The target was a FAS1 domain-containing protein from Hymenobacteraceae, possibly a single domain of it, with this sequence: MCLWGQLRTDAQSLTAKLAATASITNQSLGEGIAQKNQLLLDMVTKAGLMPILSNGEEYTLFAPSASALTHHQNDSPDQLKTYLEQHIVKGSLTTEDLKDGADLKTINGNSLRICRKKGELLVSGVKLAKSDQRYLNGVWHQLNGSFQASKSTF

The starting design was a minibinder of 63 residues in three helices: SPLTPDERFLQILGEQLRTMMADPEATRRAKRFFANEVLSQIERFGLDGTALEAEARRALRAV

Modelled complex:
Amino acid sequence: MCLWGQLRTDAQSLTAKLAATASITNQSLGEGIAQKNQLLLDMVTKAGLMPILSNGEEYTLFAPSASALTHHQNDSPDQLKTYLEQHIVKGSLTTEDLKDGADLKTINGNSLRICRKKGELLVSGVKLAKSDQRYLNGVWHQLNGSFQASKSTF
Amino acid sequence: SPLTPDERFLQILGEQLRTMMADPEATRRAKRFFANEVLSQIERFGLDGTALEAEARRALRAV
Repeated sequence: MCLWGQLRTDAQSLTAKLAATASITNQSLGEGIAQKNQLLLDMVTKAGLMPILSNGEEYTLFAPSASALTHHQNDSPDQLKTYLEQHIVKGSLTTEDLKDGADLKTINGNSLRICRKKGELLVSGVKLAKSDQRYLNGVWHQLNGSFQASKSTF
Repeated sequence: SPLTPDERFLQILGEQLRTMMADPEATRRAKRFFANEVLSQIERFGLDGTALEAEARRALRAV
């Protein structure tokens, strides 16, 4: 290996370390919402939920997909609060913490059933598009949908 | 008469700001972040010059 190749390898190692550090966000979940998704930010703000997601207590956010959010963007503040609280669990839960058959209690008292089939993880029947995104005060799991159809009860 | 959508939005933001600022468990970082977010939302929706804008700026100076 020549001297020039050694210098390139050292630069690649530093770049890899910086990239890995960049994947670990030095932000709260609330700060992450503000950075990543304006519609989610508007909805969480209208629901009055930004303070709990921006503070030191740990939560797990199962963030709805962008398309699912658009179905709720004109909901009232109370409806948004009910909808969004079903996506928030107290505690910092990674996918390793999500055991097949377990129930997670959301902050508004609903339950999310964990199902693991054929290497696939479903939370309340919804697939995770991207999981285990670590924040200062919790974990962000990106859903490929959202947890409930708002129509299901009368 | 009921609040206009803008007045309701300002009410919700103001309640959150005051809740955050009064919370003894809230960090300086969280307080500063939320006060800045209130100002950002005010600018985005053209609500400059409201009492809430002044309140958020005072909160930032105090944090």

The site lay mostly on helices of the target. It combined nonpolar residues such as A34, L41, M50 and P51 with polar ones such as Q38, T45, S54 and N55, and with the charges of E31, D42 and K46. Every structure and outcome here, whether a gain, a loss or a tie, was computed rather than measured. Each candidate was made from the best binder so far, called the parent sequence, and compared with it. The first parent was the starting design, which could not be placed reliably on the target.

L13F/A26L came out behind in the prediction. Both changes added nonpolar bulk to the binder, one in helix 1 and the other in the loop after it. Neither parent nor candidate had a dependable position on the target, so contacts could not explain the loss.

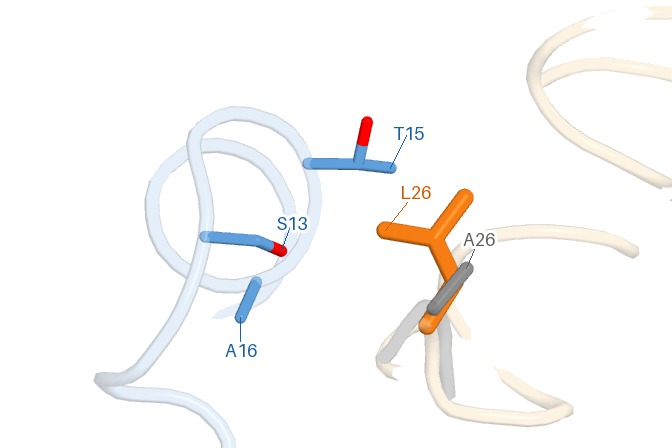
A26L near target S13, T15 and A16, with the parent laid onto the candidate's pose, the old side chain in gray, the new one in orange and target residues in blue. Dashes in these pictures mark polar contacts in a single prediction; only those that persist from model to model count as bonds in the text.

F33N/Q41F was a poorer predicted binder than the parent sequence. Within the binder's helix 2, an aromatic ring became a small amide, and an amide two turns later became a ring. The binding mode remained uncertain, and the effects of the two changes could not be separated.

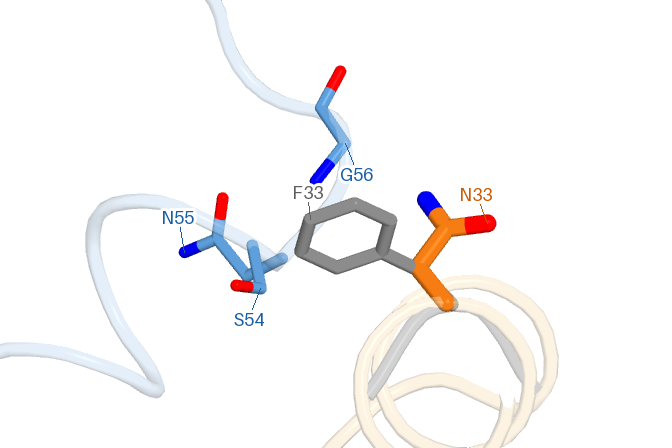
F33N beside target S54, N55 and G56, with the parent superimposed on the candidate's pose.

For R8K/E37D, the predicted effect was negative. The changes, in binder helices 1 and 2, both preserved charge. Aspartate is shorter than glutamate and less suited to a helix, which may have mattered, but there was no trustworthy interface to examine.

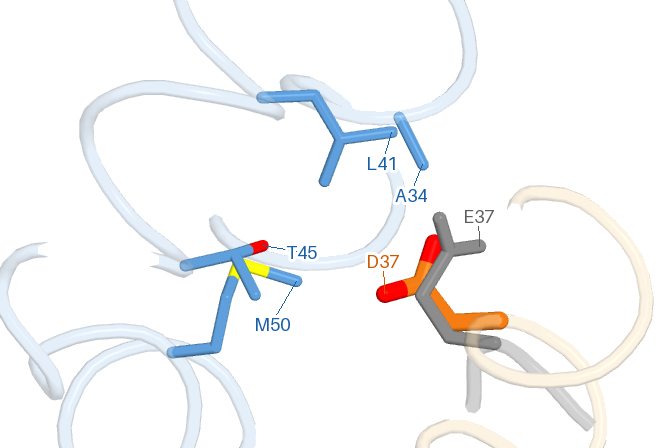
E37D with target A34, L41, T45 and M50.

D23V/E37P was expected to reduce affinity. It removed an acid from the binder's loop and another from helix 2, and the placement stayed unresolved. Proline cannot donate the backbone hydrogen bond that a helix relies on, so a distorted helix 2 was one plausible cause.

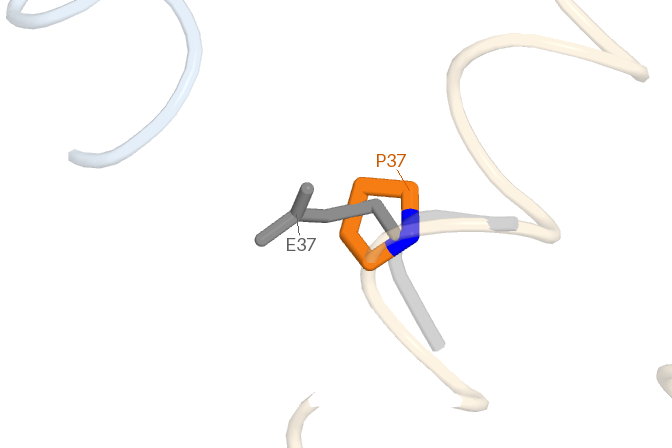
E37P, with the parent laid onto the candidate's pose and no target residue near enough to draw.

I12V/L13M/R29F/F33R came out about level with the parent sequence in the prediction. Two mild nonpolar changes in binder helix 1 accompanied an exchange of ring and positive charge in helix 2. Since neither design docked convincingly, the tie said little about what these positions would tolerate in a formed interface. The changes were not kept.

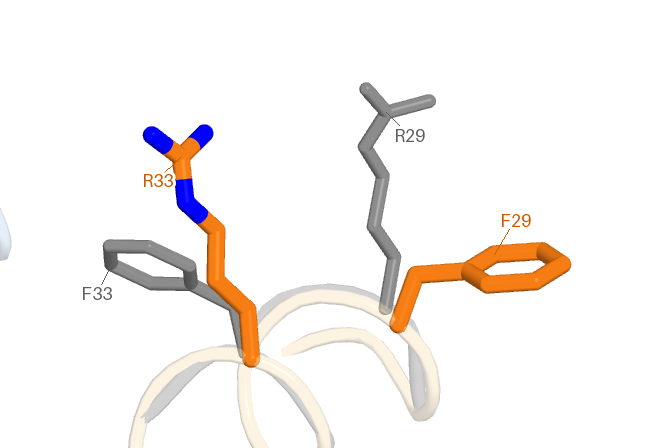
F33R and R29F, with the parent overlaid on the candidate's pose and no target residue within drawing range.

N36E/R61A had an essentially neutral predicted effect. Adding an acid to helix 2 and removing a base from helix 3 made the binder more negative, without settling where it sat on the target. The parent sequence stayed as it was.

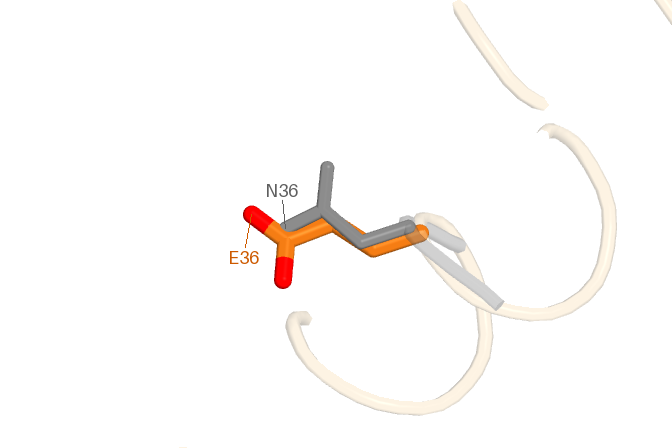
N36E, with no target residue close enough to show.

With Q16N/R29Y, the candidate fell behind in the prediction. The amide in binder helix 1 lost a methylene of reach, and a flexible cation in helix 2 became an aromatic ring. The modelled complexes were too uncertain to supply a reason.

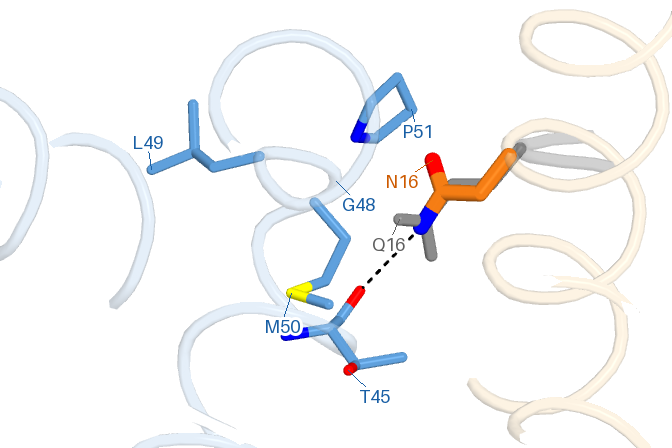
Q16N with target T45, G48, L49, M50 and P51.

A30S/F33M/S40D/R44F made a poorer predicted binder. All four changes lay in binder helix 2, where they moved an aromatic ring toward the far end and made the net charge more negative. Again no clear binding mode emerged, and no single change could be blamed.

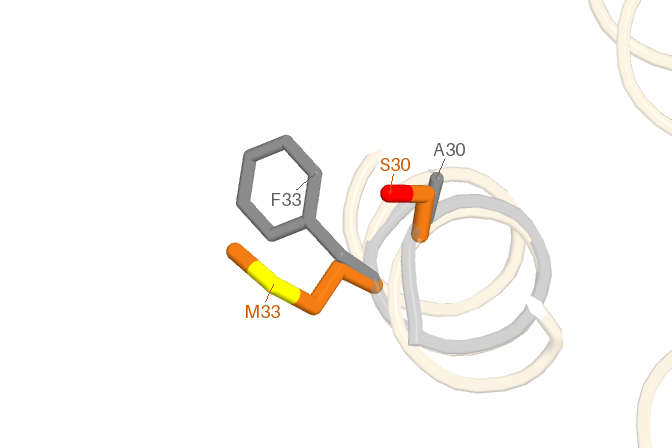
F33M and A30S, with the parent laid onto the candidate's pose and no target residue near enough to appear.

The predicted effect of M20R/F34T was negative. Nonpolar side chains in binder helices 1 and 2 gave way to a charged one and a small polar one. Loss of hydrophobic surface may have been responsible, although neither design offered reliable contacts to check this against.

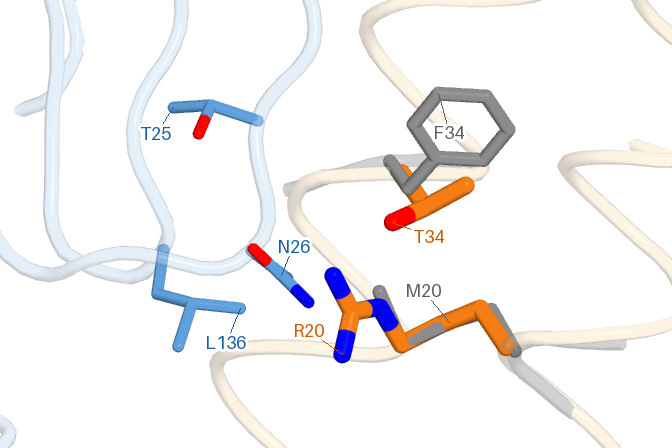
M20R and F34T near target T25, N26 and L136, with the parent superimposed on the candidate's pose.

F9Y/F33W/E37Q/R44N came out far ahead in the prediction, and the binder now took a well-defined position. In helix 1, its Y9 rested against target T45 and K46. In helix 2, its W33 covered target G30, E31, A34, M50 and S54, a patch where the small glycine and alanine leave room for a flat ring beside the methionine. Binder Q37 only grazed target A34 and L41, and N44 made no consistent contact.

The two new rings supplied most of the contact at the changed positions, but removing the binder's E37 charge from a nonpolar neighborhood may also have helped. No change could be credited alone, and all four passed into the new parent sequence.

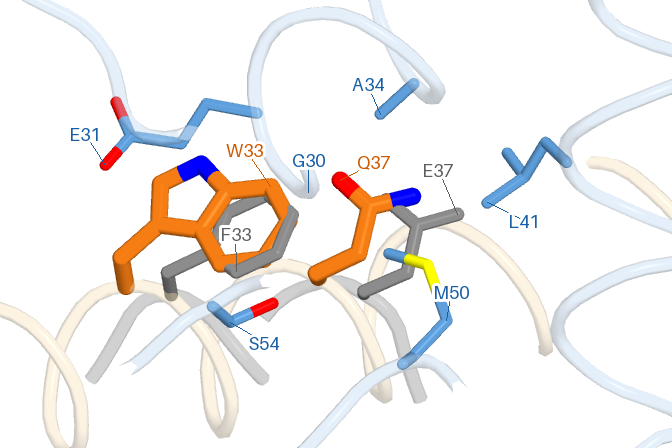
F33W and E37Q with target G30, E31, A34, L41, M50 and S54.

I12W/L13V was expected to reduce affinity sharply. In the parent's helix 1, I12 had leaned on target K46 and P77, while L13 had brushed target T45. The candidate no longer docked reliably. Tryptophan may have been too bulky for the space isoleucine filled, and valine, shorter than leucine and less favorable in a helix, may have added to the cost.

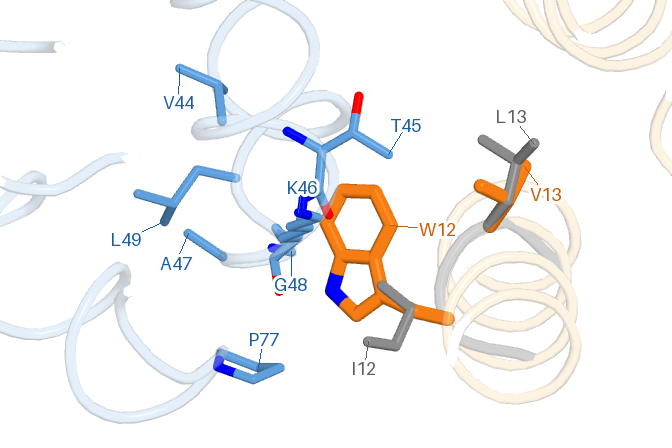
I12W and L13V near target T45, K46 and P77, with the candidate laid onto the parent's pose.

W33F/N44R, which restored two starting residues in helix 2, was a far better predicted binder. Binder F33 covered the same target patch as the tryptophan, so the larger ring was not needed to reach it. Where N44 had lacked a partner, binder R44 lay against target Q38 and formed a salt bridge with target D42, a pairing that suits arginine's length and positive charge.

Elsewhere, binder Y9 gained contact with target D42, binder R29 met target E31, and the backbone of binder T27 hydrogen-bonded to target N55. Binder I12 lost contact with target K46, and binder Q16 lost both its packing against target G48 and its hydrogen bond to the M50 backbone. The salt bridge was an appealing explanation for the gain, though a better fit of the smaller ring could not be excluded. This candidate became the parent sequence. It differed from the start only by F9Y/E37Q, so that pair together accounted for its predicted advantage over the starting design.

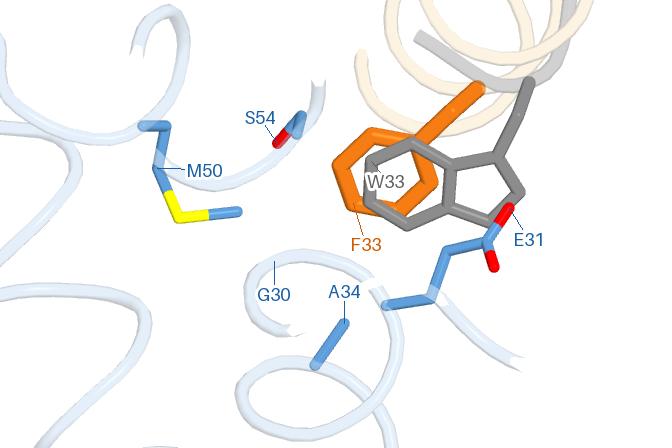
W33F against target G30, E31, A34, M50 and S54.

For A26L/F33V, the predicted effect was strongly negative. The binder's loop residue A26 had made only glancing contact with target N55, whereas F33 had spanned the patch around target A34 and M50. After the changes the placement became uncertain. Valine probably could not cover the area of a ring, but A26L had appeared in an earlier losing candidate and may have contributed.

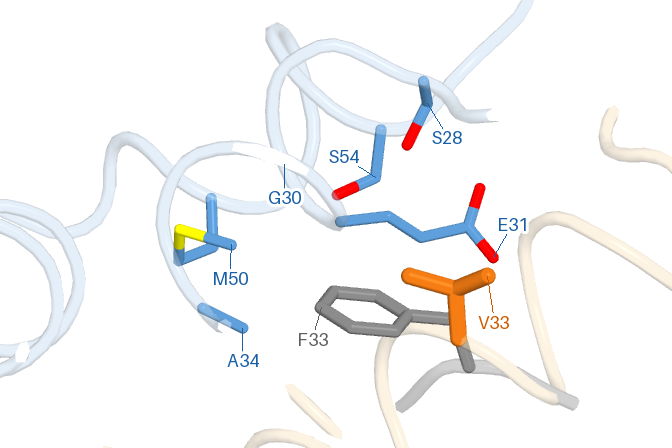
F33V with target S28, G30, E31, A34, M50 and S54.

F34M/Q37V was expected to enhance affinity. In binder helix 2, M34 kept the contacts that phenylalanine had made with target M50 and P51, and its flexible chain may have fitted that nonpolar pair more easily. Binder position 37 still touched the target only lightly, shifting from A34 and L41 to L41 and T45, where a small nonpolar group plausibly suited better than an amide.

Binder Y9 let go of target D42 and hydrogen-bonded to target T45 instead. Binder I12 and Q16 gained packing against target P77 and T45, respectively, while the bond from binder T27 to target N55 disappeared. The benefit may therefore have come partly from small adjustments across the interface. Both changes were carried into the parent sequence.

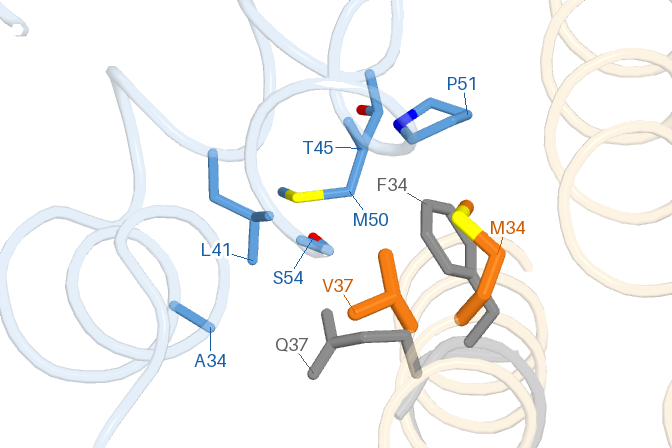
F34M and Q37V with target A34, L41, T45, M50, P51 and S54.

F33N/Q41H came out far behind in the prediction. Along the parent's helix 2, F33 had covered its broad patch, and Q41 had hydrogen-bonded to target Q38 and D42 while resting on target L41. The candidate had no dependable binding mode. Asparagine offered little nonpolar surface in place of the ring, and histidine may have been unable to match glutamine's reach and hydrogen-bond geometry.

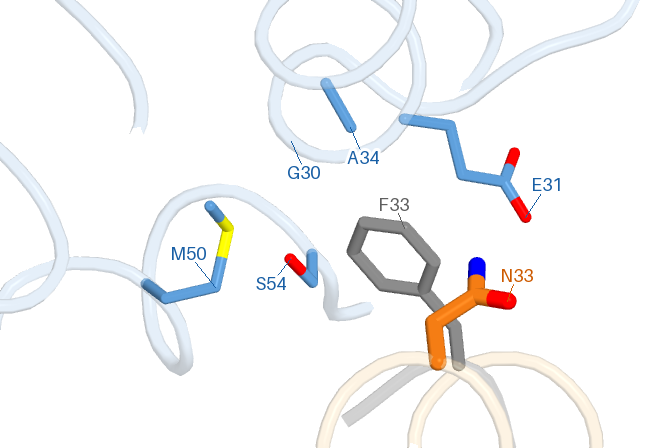
F33N near target G30, E31, A34, M50 and S54, with the candidate overlaid on the parent's pose.

L13Y/A30S/F33I/R44M was a much poorer predicted binder. In the parent, L13 had sat against target T45, A30 had skimmed target S54 and N55, and R44 had engaged target Q38 and D42. Methionine could not preserve the salt bridge to that aspartate, and isoleucine removed the flat ring at binder position 33. Either loss might explain why the candidate no longer settled on the site, though the other two changes could also have mattered.

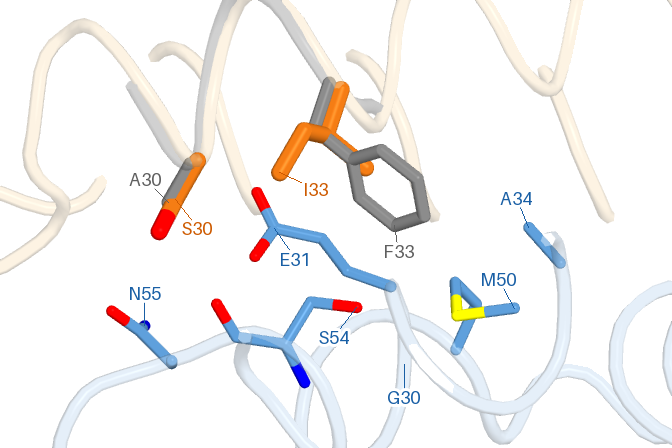
F33I and A30S near target A34, M50, S54 and N55, with the candidate laid onto the parent's pose.

R8W/Q16Y/F33V/F45V had a large negative predicted effect. Binder R8 had been at the fringe, near target P77 and D78, but the other three residues had been well engaged. Binder Q16 had hydrogen-bonded to the backbone of target T45 and M50 while fitting against T45, G48 and P51. Binder F45 had lain along target D42 and K46, and F33 had occupied its usual patch. Trimming both rings while replacing the amide probably removed several supports at once, and no reliable placement remained.

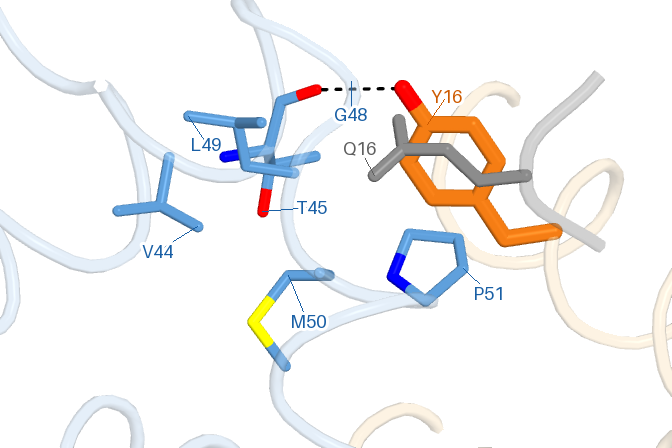
Q16Y with target V44, T45, G48, L49, M50 and P51.

Q16V/F33A was expected to reduce affinity greatly. At binder position 16, valine's side chain could not make glutamine's hydrogen bonds to the target backbone. At position 33, alanine left only a methyl group where the ring had met target A34, M50 and their neighbors. The docking became uncertain, plausibly because both helices had lost a point of attachment.

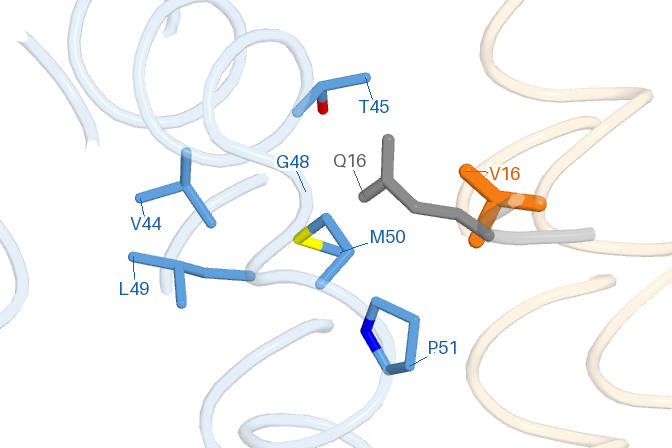
Q16V with target V44, T45, G48, L49, M50 and P51.

The best design overall was the candidate produced by F34M/Q37V. It differed from the start by F9Y/F34M/E37V, came out far ahead of it in the prediction, and had a confidently modelled interface. Its sequence was: SPLTPDERYLQILGEQLRTMMADPEATRRAKRFMANVVLSQIERFGLDGTALEAEARRALRAV

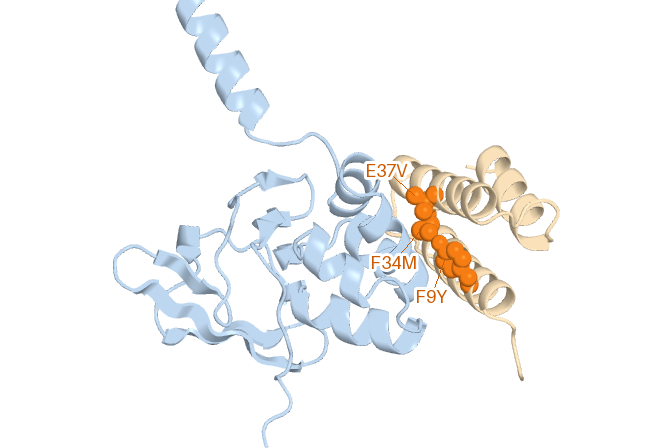
The whole final complex, with the target in pale blue, the binder in pale orange and the side chains that differ from the start as orange spheres.

Against this target, the predictions favored a binder that presented two helices, with nonpolar packing supported by well-placed polar groups. On binder helix 2, that meant an aromatic ring at 33, phenylalanine in the best design, over target G30, A34 and M50. It also meant methionine at 34 against target M50 and P51, together with a small nonpolar residue at 37. Binder R29 and R44 paired with the target acids E31 and D42, binder Q41 hydrogen-bonded to target Q38 and D42, and binder F45 added packing against target D42 and K46.

On binder helix 1, the favored arrangement had tyrosine at 9 bonding to target T45, aliphatic side chains at 12 and 13, and glutamine at 16 reaching the target backbone. Binder T19 and M20 lay against target P51, and the loop's D23 bonded to target N55. Once this interface had formed, the predictions disfavored candidates with a small or nonaromatic residue at binder position 33, tryptophan at 12, or replacements for Q16, Q41, R44 or F45. Each of those changes was tested alongside others, so the warning against losing the ring at 33, which recurred most often, was the best supported.